# Editing a minibinder against a Marinomonas GCN5-related N-acetyltransferase

Target sequence: MTPILRTTELIDIDKITALNCMSNPFPWSDRLIKESILNRVSWVLESTSNDSDDGKVVAWLVASSICGQSELELVLVDKAERRKGYAESLLLVWKQWALEHQHDELQLEVRESNNGAIRLYKKMGFEEVGRRKNYYTNDSGKEAACLMSLFLK

Starting binder: MNEADLAEILSPEAVELIVALYENPELRTFEALYELADILEAHGHPDLAAEVRDIVEDAIEDGESPNSAYHFVHRAVKHYLLENR

Here is the predicted structure of the unmutated complex.
């Protein structure tokens, strides 16, 4: 069943909180989720239940925007629903939104060890523009943050 | 938010330098980033100025390029503006 892609609504809070709890290795607080829905741009992918229950949110992307530049703040995909192109679908909607709203750059930050995410971002046209060593802590010590940009102009 | 709105928050001098660095990668030097910090501090933004200096110092210590430092500085300025609009 193909999920429905749409802008996030306040009624989605509980479903997004569930996704965050189950699938975010660094879970956001409930307060940050609510604040993000109210004050940032975001989209959900929603699946339908066959048992008359409400659908669930299987993916969520949230971004901030200022001065023609937008920054990805979080992209989540339900861990049971990965490798179905959901992250890429949300990234494409974010890019299209940014173009329609006269943005000239998208930006994101990613751990240097997150090779799957980096590969997806490069496929989307992002390139590394900066690096900061010893920014994150992992099991083997510290690791760098990579800052990546997609230039729309 | 337009350039005039940014200048009201940060100062015209800071915005002029930020725009110049954004548009002209060849001007992105550690010296220019320290100058931005000095302007920010002089115009009432000492916490942002300190963050800019920390980014530049870390980049120098870690052997990262001025362009790499610039991008983190620009992001820090954007985050500051989002918090103060």
């Amino acid at each position: 069943m193909t999920p429905i892609l749409r802008t996030t609504e306040l009624i989605d809070i509980d479903k997004i909180t569930a996704l965050n709890c189950m699938s975010n290795p660094f879970p956001w607080s409930d307060r940050l989720i609510k604040e993000s829905i109210l004050n940032r741009v975001s989209w959900v992918l929603e699946s339908t239940s066959n048992d008359s229950d409400d659908g669930k949110v299987v993916a969520w992307l949230v971004a901030s925007s200022i001065c023609g530049q937008s920054e990805l703040e979080l992209v989540l995909v339900d861990k049971a629903e990965r490798r179905k192109g959901y992250a890429e679908s949300l990234l494409l909607v974010w890019k299209q939104w940014a173009l329609e709203h006269q943005h000239d750059e998208l930006q994101l930050e990613v751990r240097e060890s997150n090779n799957g995410a980096i590969r997806l971002y490069k496929k989307m046209g992002f390139e590394e523009v900066g690096r900061r060593k010893n920014y994150y802590t992992n099991d083997s010590g510290k690791e760098a943050a990579c800052l990546m940009s997609l230039f729309l102009k | 938010m337009n350039e005039a709105d940014l200048a009201e928050i940060l100062s015209p001098e800071a915005v002029e330098l930020i725009v110049a660095l954004y548009e002209n990668p060849e001007l992105r030097t550690f010296e220019a980033l320290y100058e931005l910090a000095d302007i920010l501090e002089a115009h009432g933004h000492p916490d942002l100025a300190a963050e800019v200096r920390d980014i530049v110092e870390d980049a120098i210590e870690d052997g990262e390029s001025p362009n790499s430092a610039y991008h983190f500085v620009h992001r820090a300025v954007k985050h500051y503006l989002l918090e103060n609009r």

All structures and binding changes here are computed predictions, not measurements.

## Round 1: F72→L and L82→R

In the binder's helix 5, F72 lies against target G130, R131, R132 and L147, and L82 against target I66. If we introduce F72→L and L82→R, does predicted binding go down?

Result: Yes, it drops sharply, and the starting design remains the incumbent. The model cannot place the variant reliably. Losing an aromatic ring could be responsible, as could putting a charge beside an isoleucine.

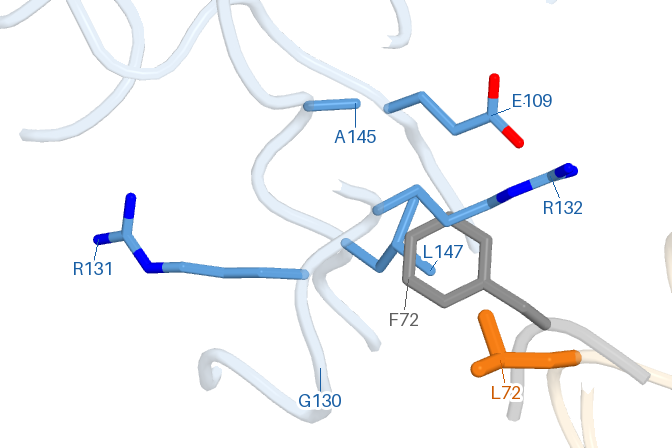
F72→L near target G130, R132 and L147, with the old side chain gray, the new one orange and target residues blue. These views use one predicted model apiece and draw its polar contacts as dashes; only those that persist from model to model count as bonds in the text.

## Round 2: E64→F and F72→H

Binder E64, in a loop, touches target R131, while F72 covers the strand around it. Should we prioritize E64→F with F72→H when choosing binders to make?

Result: No, predicted binding falls steeply. No dependable binding mode emerges. Histidine is smaller and more polar than phenylalanine, and the loop loses an acid beside an arginine; either may hurt.

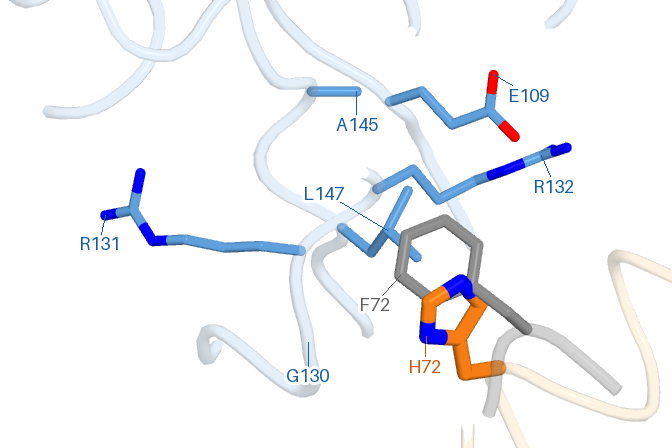
F72→H beside target R131, R132 and L147.

## Round 3: H71→L and F72→E

Binder H71 touches target V129, next to the patch under F72. Is H71→L with F72→E a predicted upgrade over the incumbent?

Result: No, it is a large downgrade, again with an uncertain complex. Glutamate probably suits the partly nonpolar patch poorly. Neither edit is isolated, but every variant so far has removed F72.

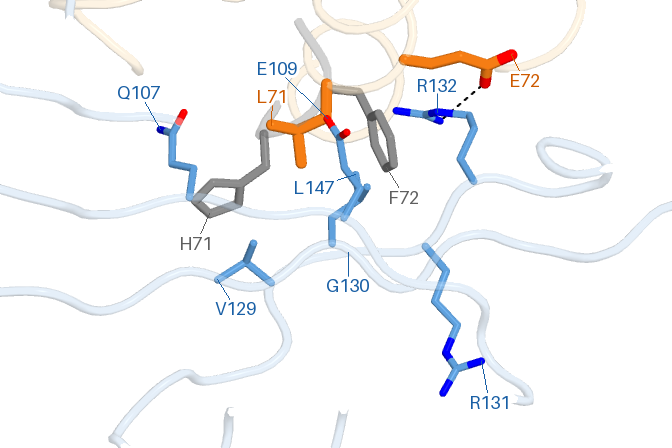
F72→E and H71→L near target V129, G130 and L147.

## Round 4: F72→W and L82→A

Binder F72 rests on target G130–R132 and L147, and L82 on target I66. Would a variant with F72→W and L82→A lose grip in the model?

Result: No, its predicted grip tightens, and it becomes the incumbent. W72 keeps the old contacts and reaches target Y135 and A145, while A82 only grazes I66. Binder M1 and N2 gain backbone hydrogen bonds to target D104 and C67, respectively. The broader ring likely fills its site better, though the edits arrive together.

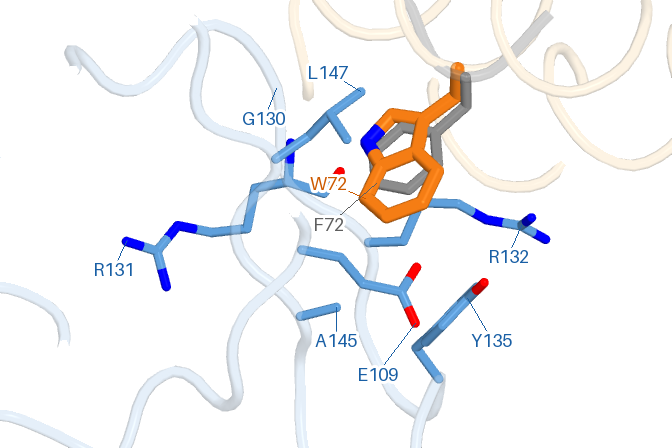
F72→W among target G130, R132, Y135, A145 and L147.

## Round 5: E16→A and H71→Y

Binder E16, in helix 2, has no lasting target contact; H71 touches target V129. Is E16→A with H71→Y positive, negative or null for predicted affinity?

Result: Positive, most likely, and both edits join the incumbent. Y71 spans target V129 and F151, and binder K78 now touches target C67. A larger ring plausibly suits these hydrophobic neighbours. A16 stays off the interface, but an indirect contribution cannot be excluded.

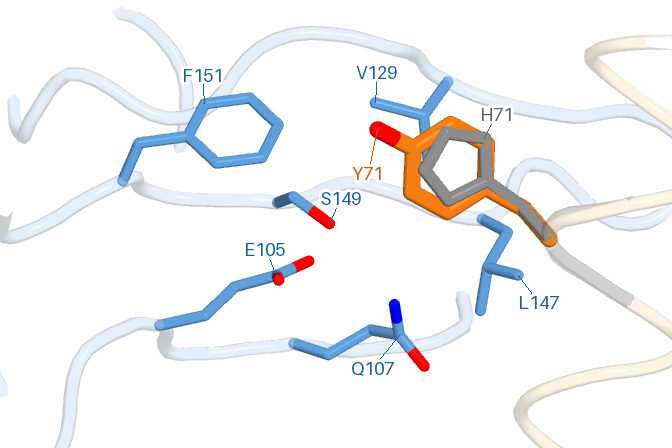
H71→Y near target V129 and F151.

## Round 6: E64→Q

Binder E64 lies against target R131. Suppose someone swaps in E64→Q. Is that an upgrade for predicted binding?

Result: No, a downgrade. Q64 still touches R131, so the contacts alone do not explain it. Glutamine has a similar shape but no charge, suggesting that attraction to the arginine helps.

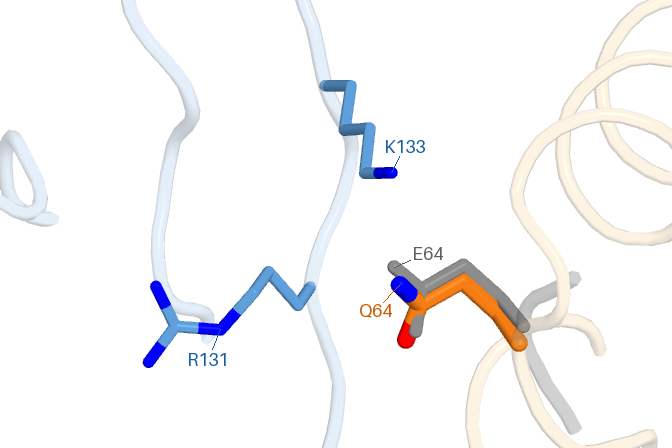
E64→Q beside target R131 and K133.

## Round 7: L6→M

Binder L6, in helix 1, sits against target C67. If we introduce L6→M, does predicted binding go down?

Result: Yes, by a lot. M6 makes no steady contact, binder N2 and D5 lose their hydrogen bonds to the C67 backbone, and D5 leaves target I66. Branched leucine may seat this end of the binder better than flexible methionine.

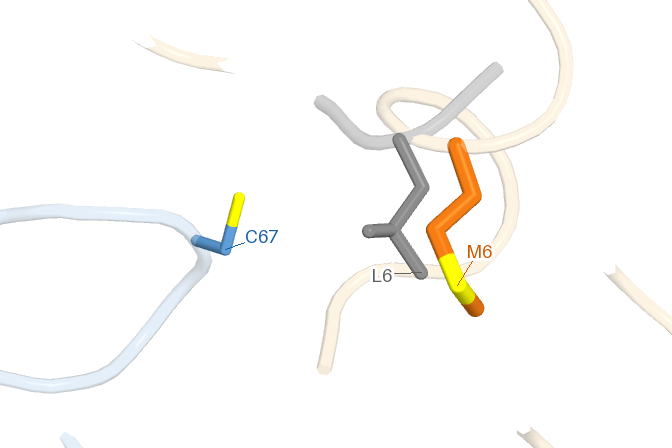
L6→M beside target C67.

## Round 8: D5→F

Binder D5, also in helix 1, touches target I66 and C67 and hydrogen-bonds to the C67 backbone. Should we prioritize D5→F?

Result: No, predicted binding falls. F5 touches both residues but cannot form that bond. Elsewhere some contacts appear, while binder H74 loses its bond to target Q69 and binder L81 leaves I66. Added hydrophobic bulk apparently does not repay the lost polar anchor.

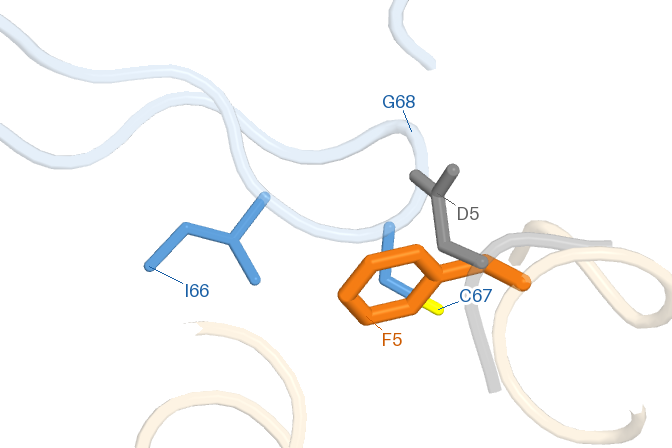
D5→F near target I66, C67 and G68.

## Round 9: E64→D and R75→Q

Binder E64 touches target R131. Binder R75, in helix 5, forms salt bridges with target E71 and E109 and touches L147. Is E64→D with R75→Q a predicted upgrade over the incumbent?

Result: No, it is a severe downgrade, with no trustworthy placement. Neutral glutamine cannot form salt bridges, which seems the likelier cause, although the shorter acid at 64 may contribute.

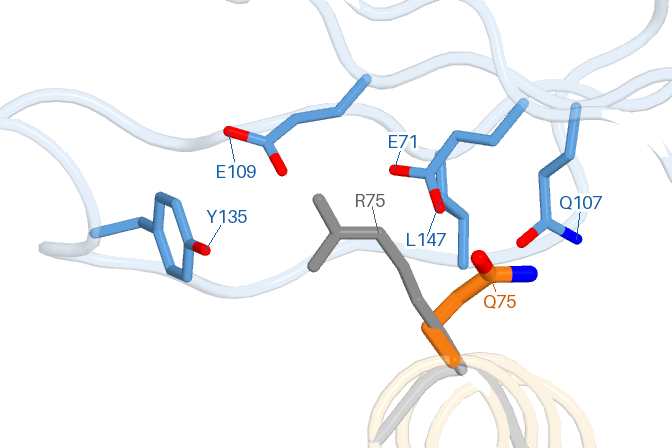
R75→Q near target E71 and E109, with the variant superimposed on the earlier design's pose.

## Round 10: Y22→K and R75→H

Binder Y22, in helix 2, hydrogen-bonds to target D104, and R75 pairs with target E71 and E109. Would Y22→K with R75→H lose grip in the model?

Result: Yes, its predicted grip loosens greatly. H75 hydrogen-bonds to both glutamates without the salt bridges, and K22 scarcely reaches D104. Binder M1 and N2 lose their backbone bonds. Binder K78 gains a salt bridge to E71, but this apparently cannot offset the losses at the edited sites.

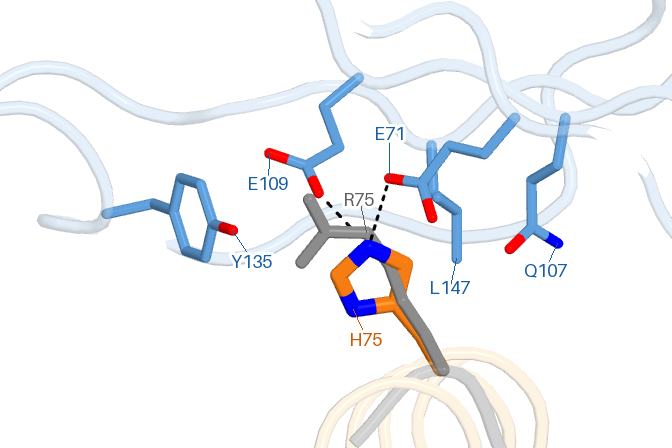
R75→H near target E71, E109 and L147.

## Round 11: Y22→F and R75→K

Binder Y22 offers its hydroxyl to target D104, and R75 meets target E71, E109 and L147. Is Y22→F with R75→K positive, negative or null for predicted affinity?

Result: Strongly negative, most likely. K75 keeps the salt bridges but leaves L147. F22, lacking the hydroxyl, lets go of D104, and binder M1 and N2 again lose their bonds. Either edit could be costly.

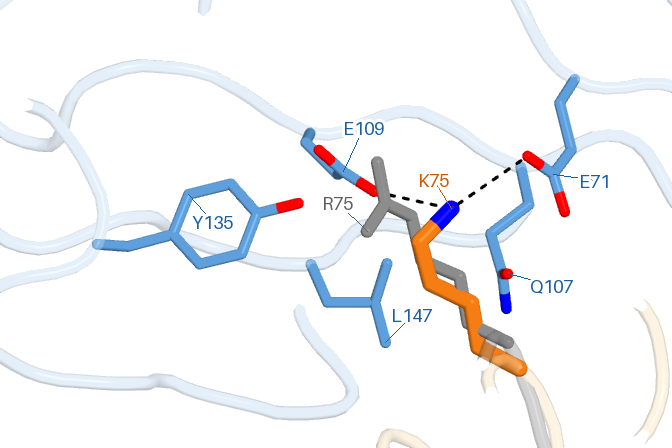
R75→K beside target E71, E109 and L147.

## Round 12: R75→K

Binder R75 bridges target E71 and E109 while touching L147. Suppose someone swaps in R75→K alone. Is that an upgrade for predicted binding?

Result: No, a downgrade, though milder than in round 11. The salt bridges survive, but the L147 contact goes, and binder L81 leaves target I66. Arginine's broad, flat tip seems to offer more than charge. The comparison also suggests that Y22→F carries its own cost.

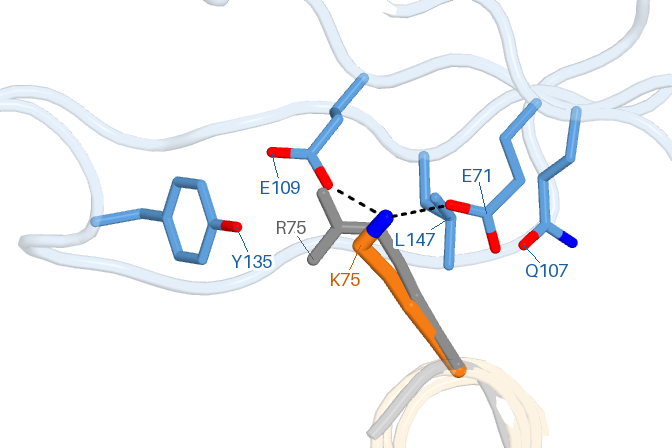
R75→K among target E71, Q107, E109 and L147.

## Round 13: Y71→K

Binder Y71 lies across target V129 and F151. If we introduce Y71→K, does predicted binding go down?

Result: Yes, it drops heavily, and the model finds no convincing complex. A flexible, charged chain is probably a poor substitute for a ring on this hydrophobic surface, even with target E105 nearby.

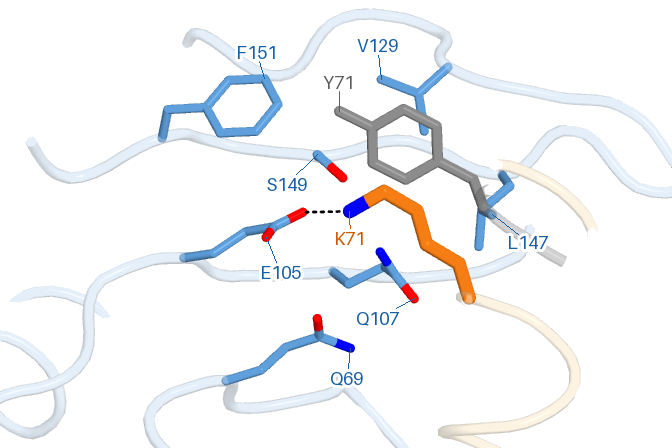
Y71→K near target E105, V129 and F151.

## Round 14: H79→W

Binder H79, in helix 5, touches and hydrogen-bonds to target E71. Should we prioritize H79→W?

Result: No, predicted binding falls a long way. W79 keeps the bond and adds target S64, I66 and E73. However, binder D5 leaves I66, L6 leaves target C67, and H74 loses its bond to target Q69. The bulky ring may push the binder out of position.

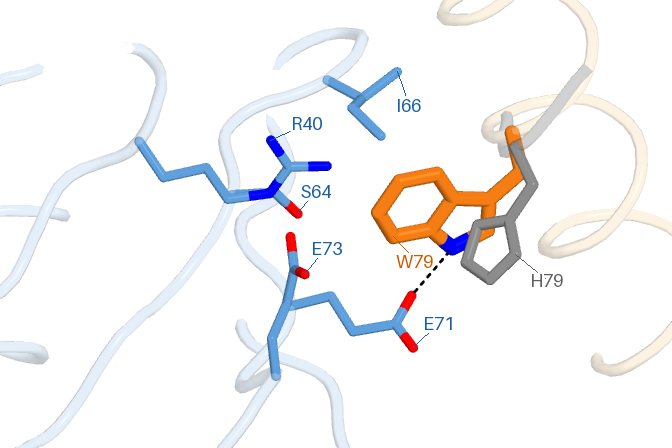
H79→W among target S64, I66, E71 and E73.

## Round 15: Y71→E

Binder Y71 covers target V129 and F151. Is Y71→E a predicted upgrade over the incumbent?

Result: No, it is a major downgrade. The new glutamate keeps V129 but loses F151 and lies close to target E105. Charge repulsion likely compounds the loss of the ring.

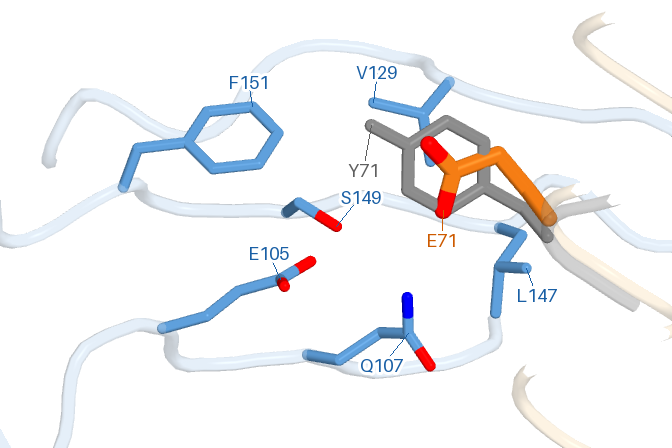
Y71→E near target E105, V129 and F151.

## Round 16: A82→L

Binder A82 only brushes target I66. Would the A82→L variant lose grip in the model?

Result: No, its predicted grip tightens, and it becomes the incumbent. The restored leucine rests against I66, probably adding useful hydrophobic burial, though binder K78 leaves target C67. This suggests that round 4's gain came from W72, despite the alanine.

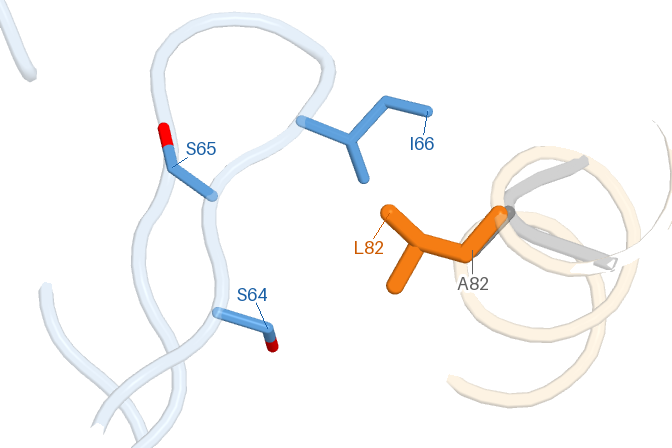
A82→L beside target S64, S65 and I66.

## Round 17: Y71→E and L82→T

In the incumbent, Y71 touches target V129 and L82 touches target I66. Is Y71→E with L82→T positive, negative or null for predicted affinity?

Result: Strongly negative, most likely. The glutamate hydrogen-bonds to target Q107 but again approaches E105, and T82 hardly meets I66. Binder W72 gains a bond to the target R131 backbone, while binder D62 loses one to target K133. Both edits plausibly hurt, echoing rounds 15 and 16.

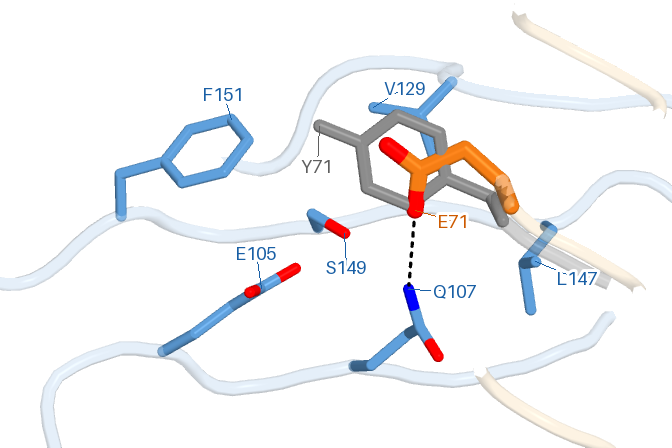
Y71→E near target E105, Q107 and V129.

## The best design

The round 16 design is best overall, carrying E16→A, H71→Y and F72→W. Its modelled interface is confident, and it is predicted to bind far better than the start.

Final binder: MNEADLAEILSPEAVALIVALYENPELRTFEALYELADILEAHGHPDLAAEVRDIVEDAIEDGESPNSAYYWVHRAVKHYLLENR

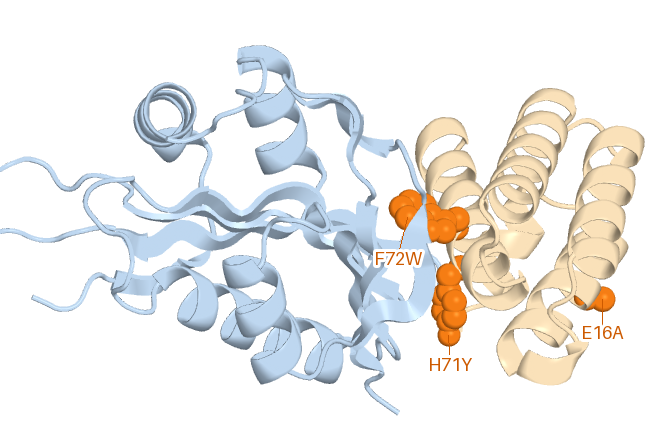
The final complex, target pale blue and binder pale orange, with side chains that differ from the start as orange spheres.

## What this target wants

The predictions favor an interface centred on binder helix 5. They prefer tryptophan at 72, across target G130–R132, Y135, A145 and L147, and tyrosine at 71, on target V129. Arginine at 75 pairs with target E71 and E109, compact H79 bonds to target E71, and leucine at 82 covers target I66.

At the edges, they favor keeping binder D5 and L6 against target C67, the Y22 hydroxyl on target D104, and acidic E64 beside target R131.

They disfavor either charge at binder position 71, replacing R75 even with lysine, tryptophan at 79 and small side chains at 82. Smaller residues at 72 also fare poorly, though each comes paired with another edit.